# Substitutions in a minibinder against a bacterial multidrug ABC transporter

The target is a bacterial multidrug resistance ABC transporter ATP-binding and permease protein.

Target sequence: MLFSGDIESNLDFGQSQASPLDEQGMWEALDLAQAKPFVQEKEKGLKSEVAQSGTNFSGGQRQRLAIARALARKPEILIFDDSFSALDYKTDRILRKELAERTRDMTKLIVAQRISTIMDADQILVLDAGKVVGQGTHRELLANNAVYQEIAYSQLSKEELENGK

Starting binder: MKKFFKKIEPKNLSVIYPLKFSKLPEKGREINLGNIKPFFPKETREILDKYLSGDKSVKMDIEDGVIAIWRVKEDDEQ

Backbone model:
């Protein structure tokens, strides 16, 4: 959760002495997370206020700040659990493209309830009752996996299903 | 574990739940890393094994559904 303070303290929270974070690293994390424009817009930049639980930011801004905080640690493994749901479609696609390009050294797992969040992934794992019941691309799973088909038919329009995006 | 699966080197994995299982409580929402661990590259699996065994050289942070896992570097000593 984001805590009361400023953006700088939220990004620096829990940083170890082995991986210190400077101002440039903070801006790089914000940029990758697609948060840099709205932070730069604020008069105080990194010193801008964060209310408890980030309630002074929109849901999409909060999601991008949480992502920036995770990236600032330069992790080896990133897991996103419903972390894109408040982003508009364009921002979501840009963010996921930037992650793919700029964090190739990181293992990334996106856990989502919505196919639109993960349908462009190179590999999708379908879980049912905690068990992997399918693996493949969106197109492969839509053609061959009953569990995935059920999810897709409930979420995608007829046009989207026919195009196989 | 099946070694041939690891040839894909899937750094950009995605997981989707059926609709009937997608409404987990926020505080109780869990990724069963054991069930998906075999689909990660070997080095990633080793890092996860260390974390799951309680090895203090691997740290984790969770913030608003974003989970970061990293190894703590030692200084230049051996």
């Amino acid at each position: 959760m984001l805590f009361s303070g400023d953006i700088e303290s939220n990004l620096d929270f829990g940083q170890s002495q082995a991986s210190p974070l400077d101002e440039q690293g903070m801006w790089e994390a914000l940029d990758l997370a697609q948060a840099k424009p709205f932070v730069q817009e604020k008069e105080k930049g990194l010193k801008s206020e964060v209310a408890q639980s980030g309630t002074n930011f929109s849901g999409g801004q909060r999601q991008r700040l949480a992502i920036a905080r995770a990236l600032a640690r330069k992790p080896e493994i990133l897991i996103f659990d419903d972390s894109f749901s408040a982003l508009d479609y364009k921002t979501d696609r840009i963010l996921r493209k930037e992650l793919a390009e700029r964090t190739r050294d990181m293992t990334k797992l996106i856990v989502a309830q919505r196919i639109s969040t993960i349908m462009d992934a190179d590999q999708i794992l379908v879980l049912d009752a905690g068990k992997v019941v399918g693996q493949g691309t969106h197109r492969e799973l839509l053609a061959n996996n009953a569990v995935y088909q059920e999810i897709a038919y409930s979420q995608l329009s007829k046009e989207e299903l026919e195009n196989g995006k | 574990m099946k070694k041939f699966f690891k040839k894909i080197e899937p750094k950009n994995l995605s997981v989707i739940y059926p609709l009937k299982f997608s409404k987990l409580p926020e505080k109780g929402r869990e990724i069963n890393l054991g069930n998906i661990k075999p689909f990660f590259p070997k080095e990633t699996r080793e890092i996860l094994d260390k974390y799951l065994s309680g090895d203090k050289s691997v740290k984790m942070d969770i913030e608003d559904g974003v989970i970061a896992i990293w190894r703590v570097k030692e200084d230049d000593e051996q």

All complexes here are computer models, and all binding outcomes are predictions rather than measurements.

## 1. P41E and E63Q

Binder loop residue P41 grazes target T107. In the binder's second strand, E63 forms a salt bridge with target R69 and hydrogen-bonds to the backbone of target M1 and L2. Would this pair be predicted to mature affinity?

Result: No, predicted affinity stays flat, and the starting design remains the reference. E41 finds no lasting partner. Q63 hydrogen-bonds to target R69 and the M1 backbone, so a neutral amide may stand in for the charge.

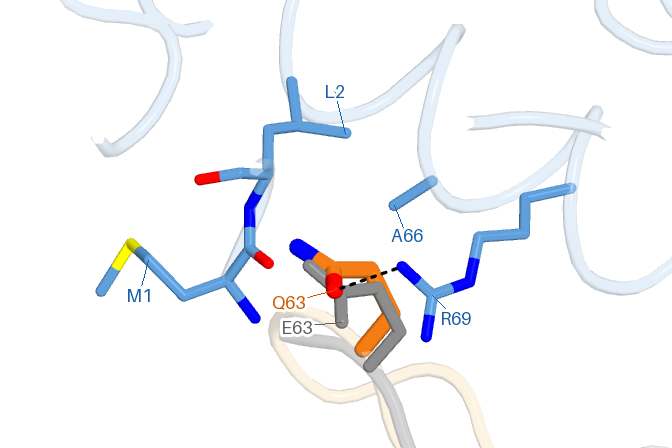
E63Q beside target M1, L2, A66 and R69, with the old side chain gray, the new one orange and target residues blue. Only one of the repeated predictions is pictured each time, with dashes for its possible hydrogen bonds; a bond that most other predictions lack is treated as absent in the text.

## 2. I16Y and F39A

I16, in the binder's first strand, nestles among target residues including I115, I118, V126 and Y148. F39, in its first helix, covers target L125, V132 and Q135. Are these substitutions likely to make the binder stickier?

Result: No, predicted binding is about unchanged, and neither is kept. Y16 gives up much of the hydrophobic pocket but hydrogen-bonds to target Q155 and the Q113 backbone. A39 reaches only target L125. New polar contacts may offset the lost packing.

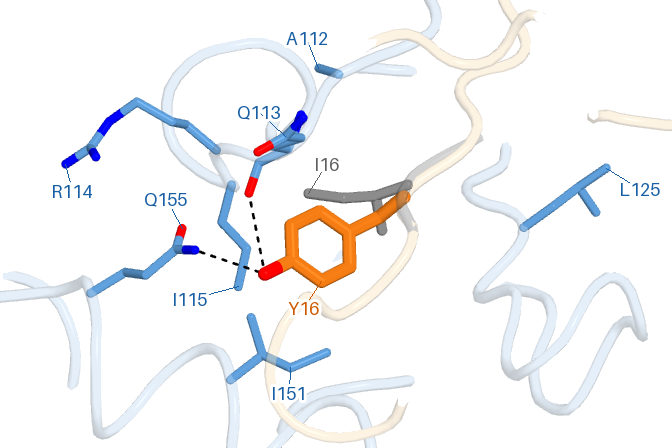
I16Y with target Q113, R114, I115, I151 and Q155.

## 3. L13I

Binder L13, in the first strand, pairs its backbone with target K108 and I110 and touches target Q123. Is L13I a predicted gain-of-affinity substitution?

Result: No, modelled affinity is much the same, so leucine stays. I13 preserves the pairing and leans toward target L109 and L125 instead. Either aliphatic shape seems to fit.

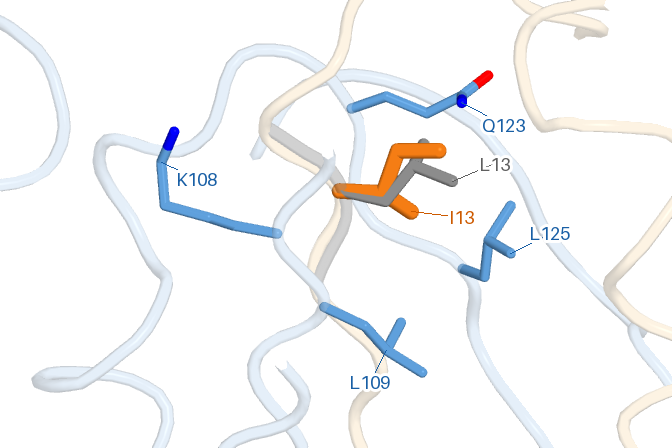
L13I with target K108, L109, Q123 and L125.

## 4. Y17L and I69V

Binder Y17 ends the first strand against target V111 and L127. I69, in the third strand, rests on target I77 and pairs with the backbone of target E76 and I77. Would this variant be expected to mature affinity?

Result: No, computed affinity stays level, and the reference stands. V69 retains isoleucine's contacts, while L17 has no stable partner. The tyrosine's packing appears to add little in this pose.

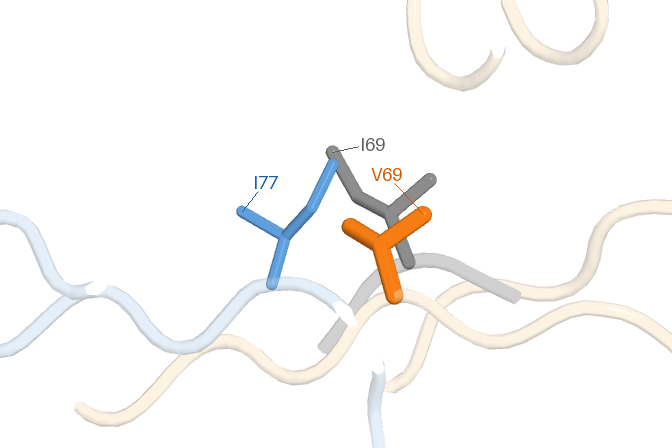
I69V beside target I77.

## 5. K11Y

Binder K11, in the loop before the first strand, holds target K108 through backbone hydrogen bonding. Is K11Y likely to make the binder stickier?

Result: Yes, it is predicted to be stickier, and this variant becomes the reference. Y11 keeps that pairing, adds a backbone hydrogen bond to target T107 and lies against target Q123. Binder P10 now meets target R104 and D105. The ring may seat this loop better than a flexible lysine does.

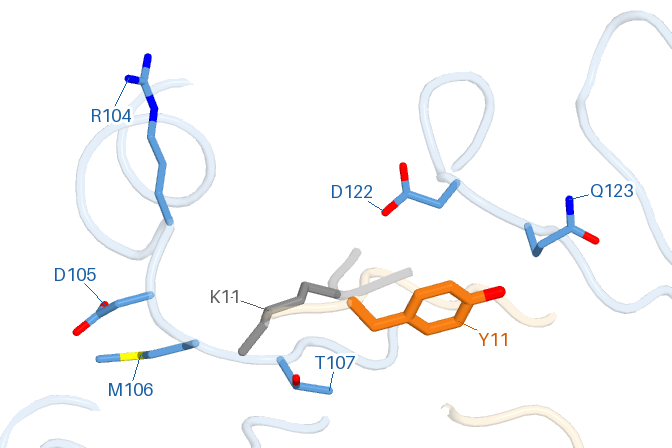
K11Y with target R104 through T107, D122 and Q123.

## 6. F39Y and I69V

The binder's helical F39 lies across target L125, V132 and Q135, and its strand residue I69 contacts target I77. Does this pair bring a predicted gain of affinity?

Result: No, predicted affinity is essentially unchanged, and neither carries forward. Both new residues keep the old partners. The extra hydroxyl and the missing methyl group seem to matter little.

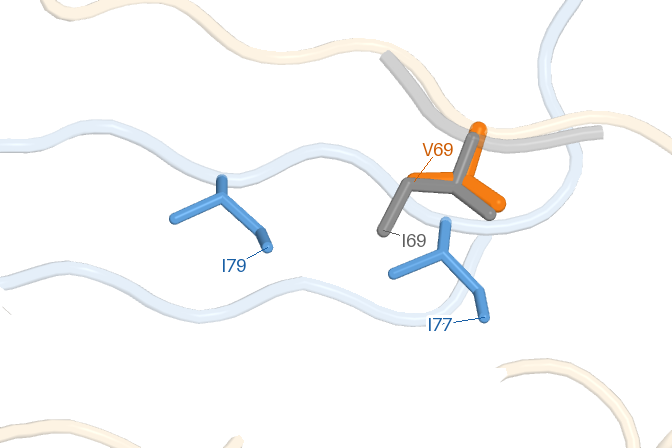
I69V beside target I77 and I79.

## 7. V66L

In the binder's third strand, V66 fits against target A66, I67, A70 and F80. Would V66L be an affinity-maturing change in the model?

Result: No, modelled affinity stays flat, and valine remains. L66 keeps target I67 and F80 but trades the alanines for target L78. This looks like an even exchange of hydrophobic surface.

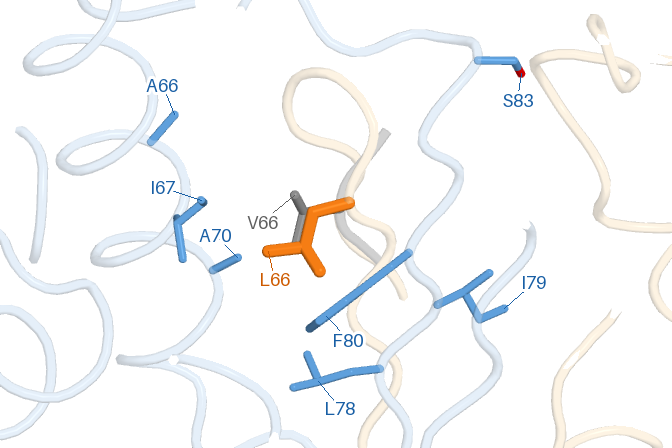
V66L with target A66, I67, A70, L78 and F80.

## 8. I69W

Binder I69 sits on target I77, its strand paired with target E76 and I77. Is I69W likely to make the binder stickier?

Result: No, the predicted grip is about the same, and the reference holds. W69 keeps the pairing and extends to target I79. Since valine and tryptophan are both tolerated, the backbone probably matters more here than side-chain size.

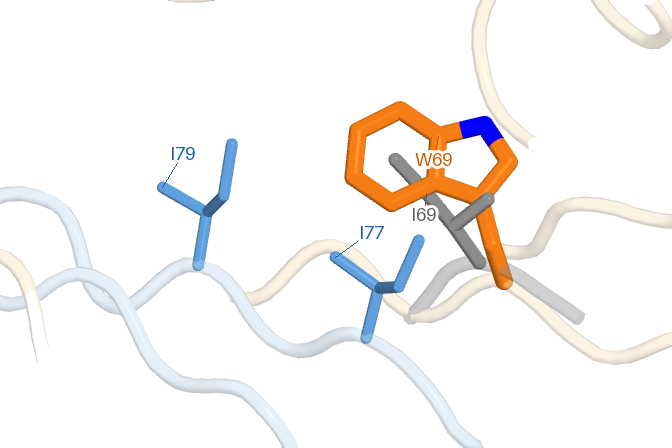
I69W beside target I77 and I79.

## 9. V15I and D64N

Binder V15, midway along the first strand, touches target V111, L125 and L127. Binder loop residue D64 only brushes target Q63, A66 and S83. Is this a predicted gain-of-affinity pair?

Result: Yes, predicted affinity improves, and both substitutions enter the reference. I15 keeps its strand pairing and also reaches target L109, while the N64 backbone hydrogen-bonds to target Q63. Fuller hydrophobic packing, removal of a charge, or both could be responsible.

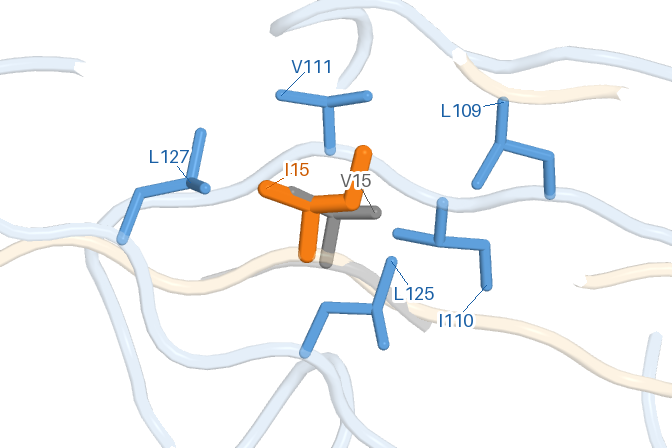
V15I among target L109, V111, L125 and L127.

## 10. I8L and S14H

Binder loop residue I8 makes glancing contact with target E76 and T107. S14, in the first strand, touches target I118 and pairs with the backbone of target Q123 and L125. Would these substitutions be expected to mature affinity?

Result: No, they erode predicted affinity and are dropped. L8 settles against target E76 and I77, and H14 adds target I110 and A121, while binder I31 loses target V111. The contacts do not clearly explain the decline, though histidine may be bulky for this spot.

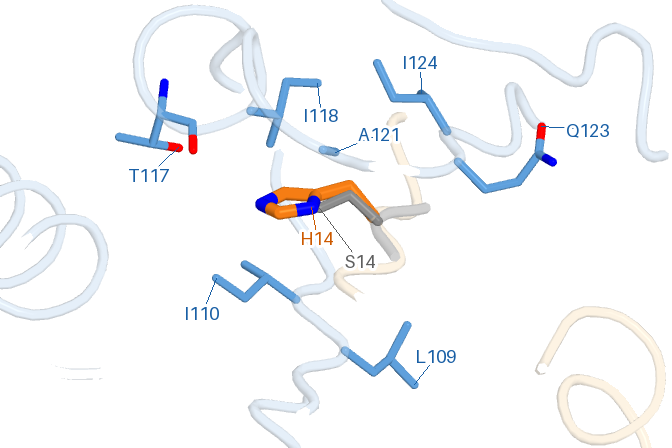
S14H with target I110, I118, A121 and Q123.

## 11. N12Q

Binder loop residue N12 touches target K108 and makes backbone hydrogen bonds with target D122 and Q123. Is N12Q likely to make the binder stickier?

Result: No, computed binding hardly moves, so asparagine stays. Q12 adds hydrogen bonds to target K108 and the M106 backbone. These may do little more than replace bonds to water.

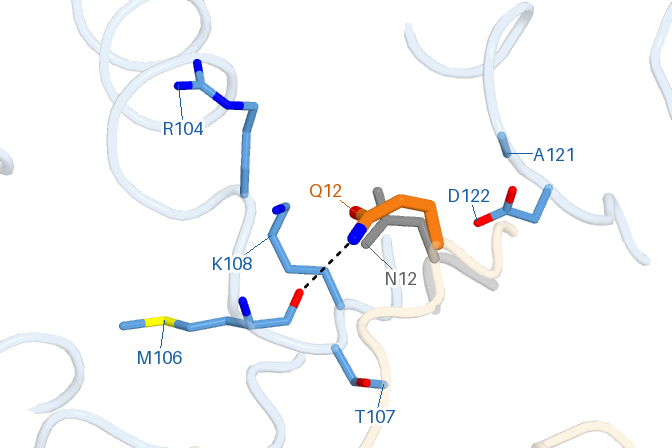
N12Q with target M106, K108, A121 and D122.

## 12. S14K and L24S

The binder's small strand residue S14 abuts target I118, while its loop residue L24 has no regular target contact. Does this variant gain affinity in the model?

Result: No, it reduces predicted affinity and is set aside. K14 reaches target I110 and A121 and forms a salt bridge with target D120, while S24 remains unengaged. Both variants that enlarge position 14 fare worse, hinting at limited room, but each carries another substitution. Losing L24 could also loosen the binder's own fold.

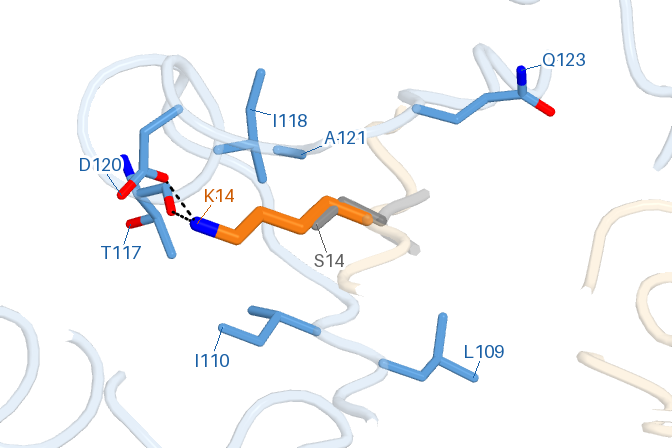
S14K with target I110, T117, I118, D120 and A121.

## 13. F39L and I47N

In the current reference, binder F39 in the first helix touches target L125, and I47 in the second helix touches target I77. Would this pair be predicted to mature affinity?

Result: No, predicted binding deteriorates sharply, and neither is kept. The model cannot place the binder reliably, so no new contacts can be read. Alanine and tyrosine were tolerated at position 39 in earlier variants, which casts suspicion on the polar N47 replacing a hydrophobic contact, though neither substitution is tested alone.

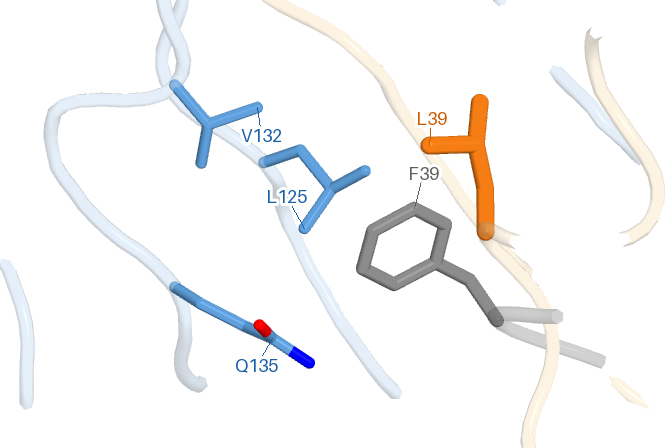
F39L with target L125, V132 and Q135.

## 14. N32M and T44D

N32, in the binder's first helix, has no consistent target partner. T44, in its second helix, rests against target I77. Are these substitutions likely to make the binder stickier?

Result: Yes, the variant is predicted to be stickier and becomes the reference. M32 meets hydrophobic target L127, and D44 hydrogen-bonds to target T107 while still touching I77. The pose also shifts, bringing binder I8 to target K97 and binder E9 into a salt bridge with target R96. Either substitution, or the repositioning, may account for the gain.

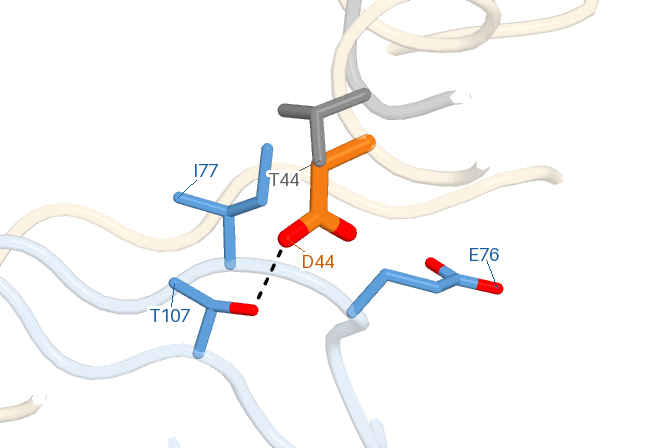
T44D with target E76, I77 and T107.

## 15. E63D

Binder strand residue E63 lies along target A66 and R69 and hydrogen-bonds to the backbone of target M1 and L2. Is E63D a predicted gain-of-affinity substitution?

Result: No, expected affinity is about unchanged, and glutamate stays. The shorter D63 retains target M1 and A66 but loses L2 and R69. As with glutamine, the site appears forgiving.

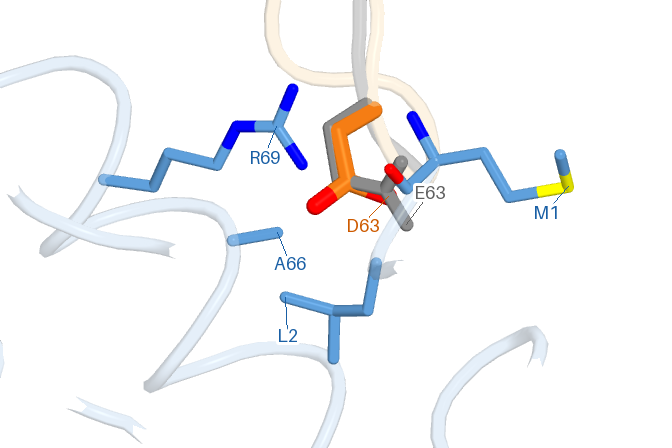
E63D with target M1, L2, A66 and R69.

## 16. E9V and S22D

Binder loop residue E9 forms a salt bridge with target R96, though it also sits near the like-charged target D120. In another binder loop, S22 hydrogen-bonds to target D81. Would this pair be expected to mature affinity?

Result: No, it erodes predicted affinity, and the reference stands. V9 has no lasting contact, and D22 puts a negative charge beside target D81 in place of hydrogen bonds. Repulsion is a plausible cause, and the lost salt bridge may contribute.

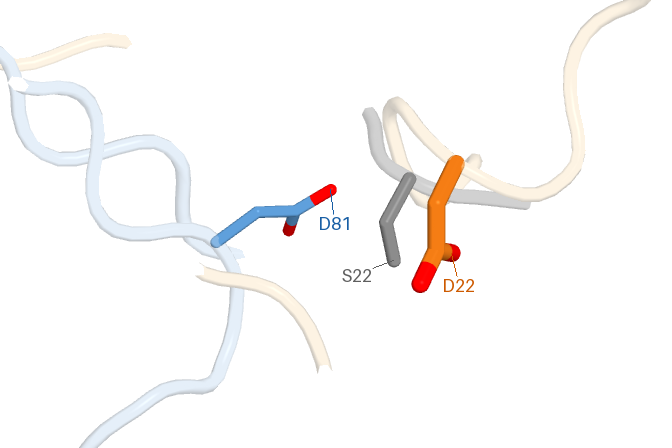
S22D beside target D81.

## 17. Y11K

Binder loop residue Y11 now lies against target F80, K108 and I110. Is restoring lysine likely to make the binder stickier?

Result: No, predicted binding is about level, and tyrosine stays. K11 engages target D105, T107 and K108. Binder E9 loses its salt bridge, but binder K20 gains one with target D82. Such compensation may explain why tyrosine's earlier advantage does not reappear in this background.

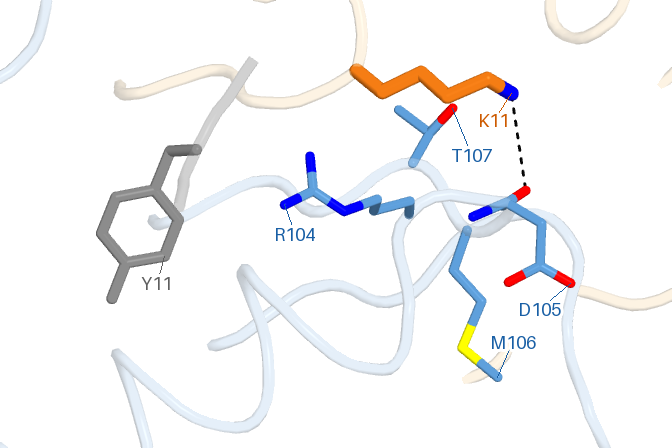
Y11K with target R104 through T107, the old binder laid onto the new pose.

## 18. Y17K and E63V

Binder strand residue Y17 now touches target L127, D128 and G130 and hydrogen-bonds with target A112, Q113 and G130. Binder E63 hydrogen-bonds to the backbone of target M1 and L2. Does this pair bring a predicted gain of affinity?

Result: No, it lowers predicted affinity and is not kept. The pose shifts, K17 loses its hold on the target, and V63 keeps its packing without the hydrogen bonds. Y17 is more engaged than when leucine replaced it harmlessly, so its loss may now cost more. Removing polarity at position 63 could also count.

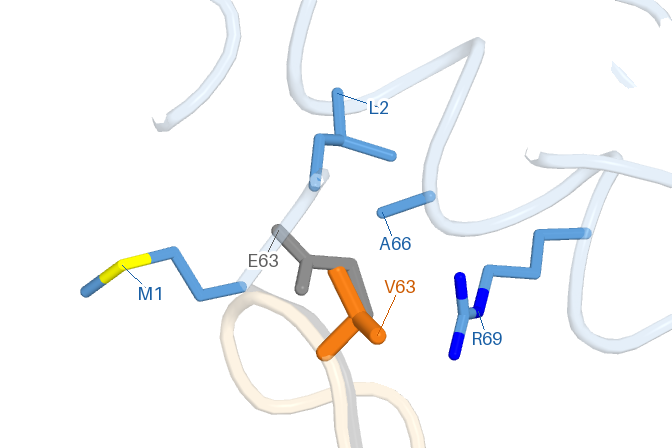
E63V with target M1, L2, A66 and R69.

## The final design and what the predictions favor

The best design is variant 14, carrying K11Y, V15I, N32M, T44D and D64N. It is predicted to bind far better than the start, with a confidently modelled interface.

Final binder: MKKFFKKIEPYNLSIIYPLKFSKLPEKGREIMLGNIKPFFPKEDREILDKYLSGDKSVKMDIENGVIAIWRVKEDDEQ

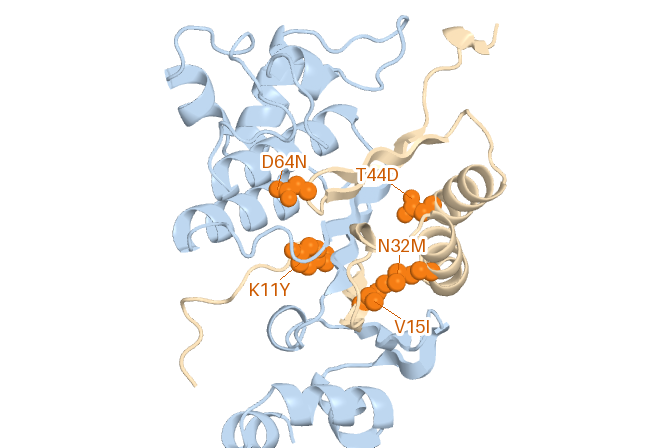
The final complex, with the target pale blue, the binder pale orange and side chains that differ from the start as orange spheres.

The predictions favor a binder that pairs its strands with the target's. Binder residues 12 to 17 run along target K108 to A112 and L125 to L127, while binder residues 65 to 69 follow target E76 to D81.

Hydrophobic side chains fill out this pairing. Aliphatic residues suit binder positions 13, 15 and 66, facing target L109, V111, L125, L127 and F80, and position 69 accepts nonpolar residues of varied size. Binder I16 occupies the pocket around target I115 and V126, although tyrosine is tolerated. The favored design also has tyrosines at 11 and 17, methionine at 32 against target L127, and isoleucine at 47 by target E76 and I77.

Its polar contacts include binder S22 with target D81, D44 with target T107, N64 with target Q63, and the salt bridges from binder E9 and D61 to target arginines. Position 63 accepts glutamate, glutamine or aspartate.

The predictions disfavor variants with a bulky residue at binder position 14, an acid facing target D81, lysine at 17 or, most strongly, asparagine at 47 together with leucine at 39. Each warning comes from paired substitutions, so individual blame remains uncertain.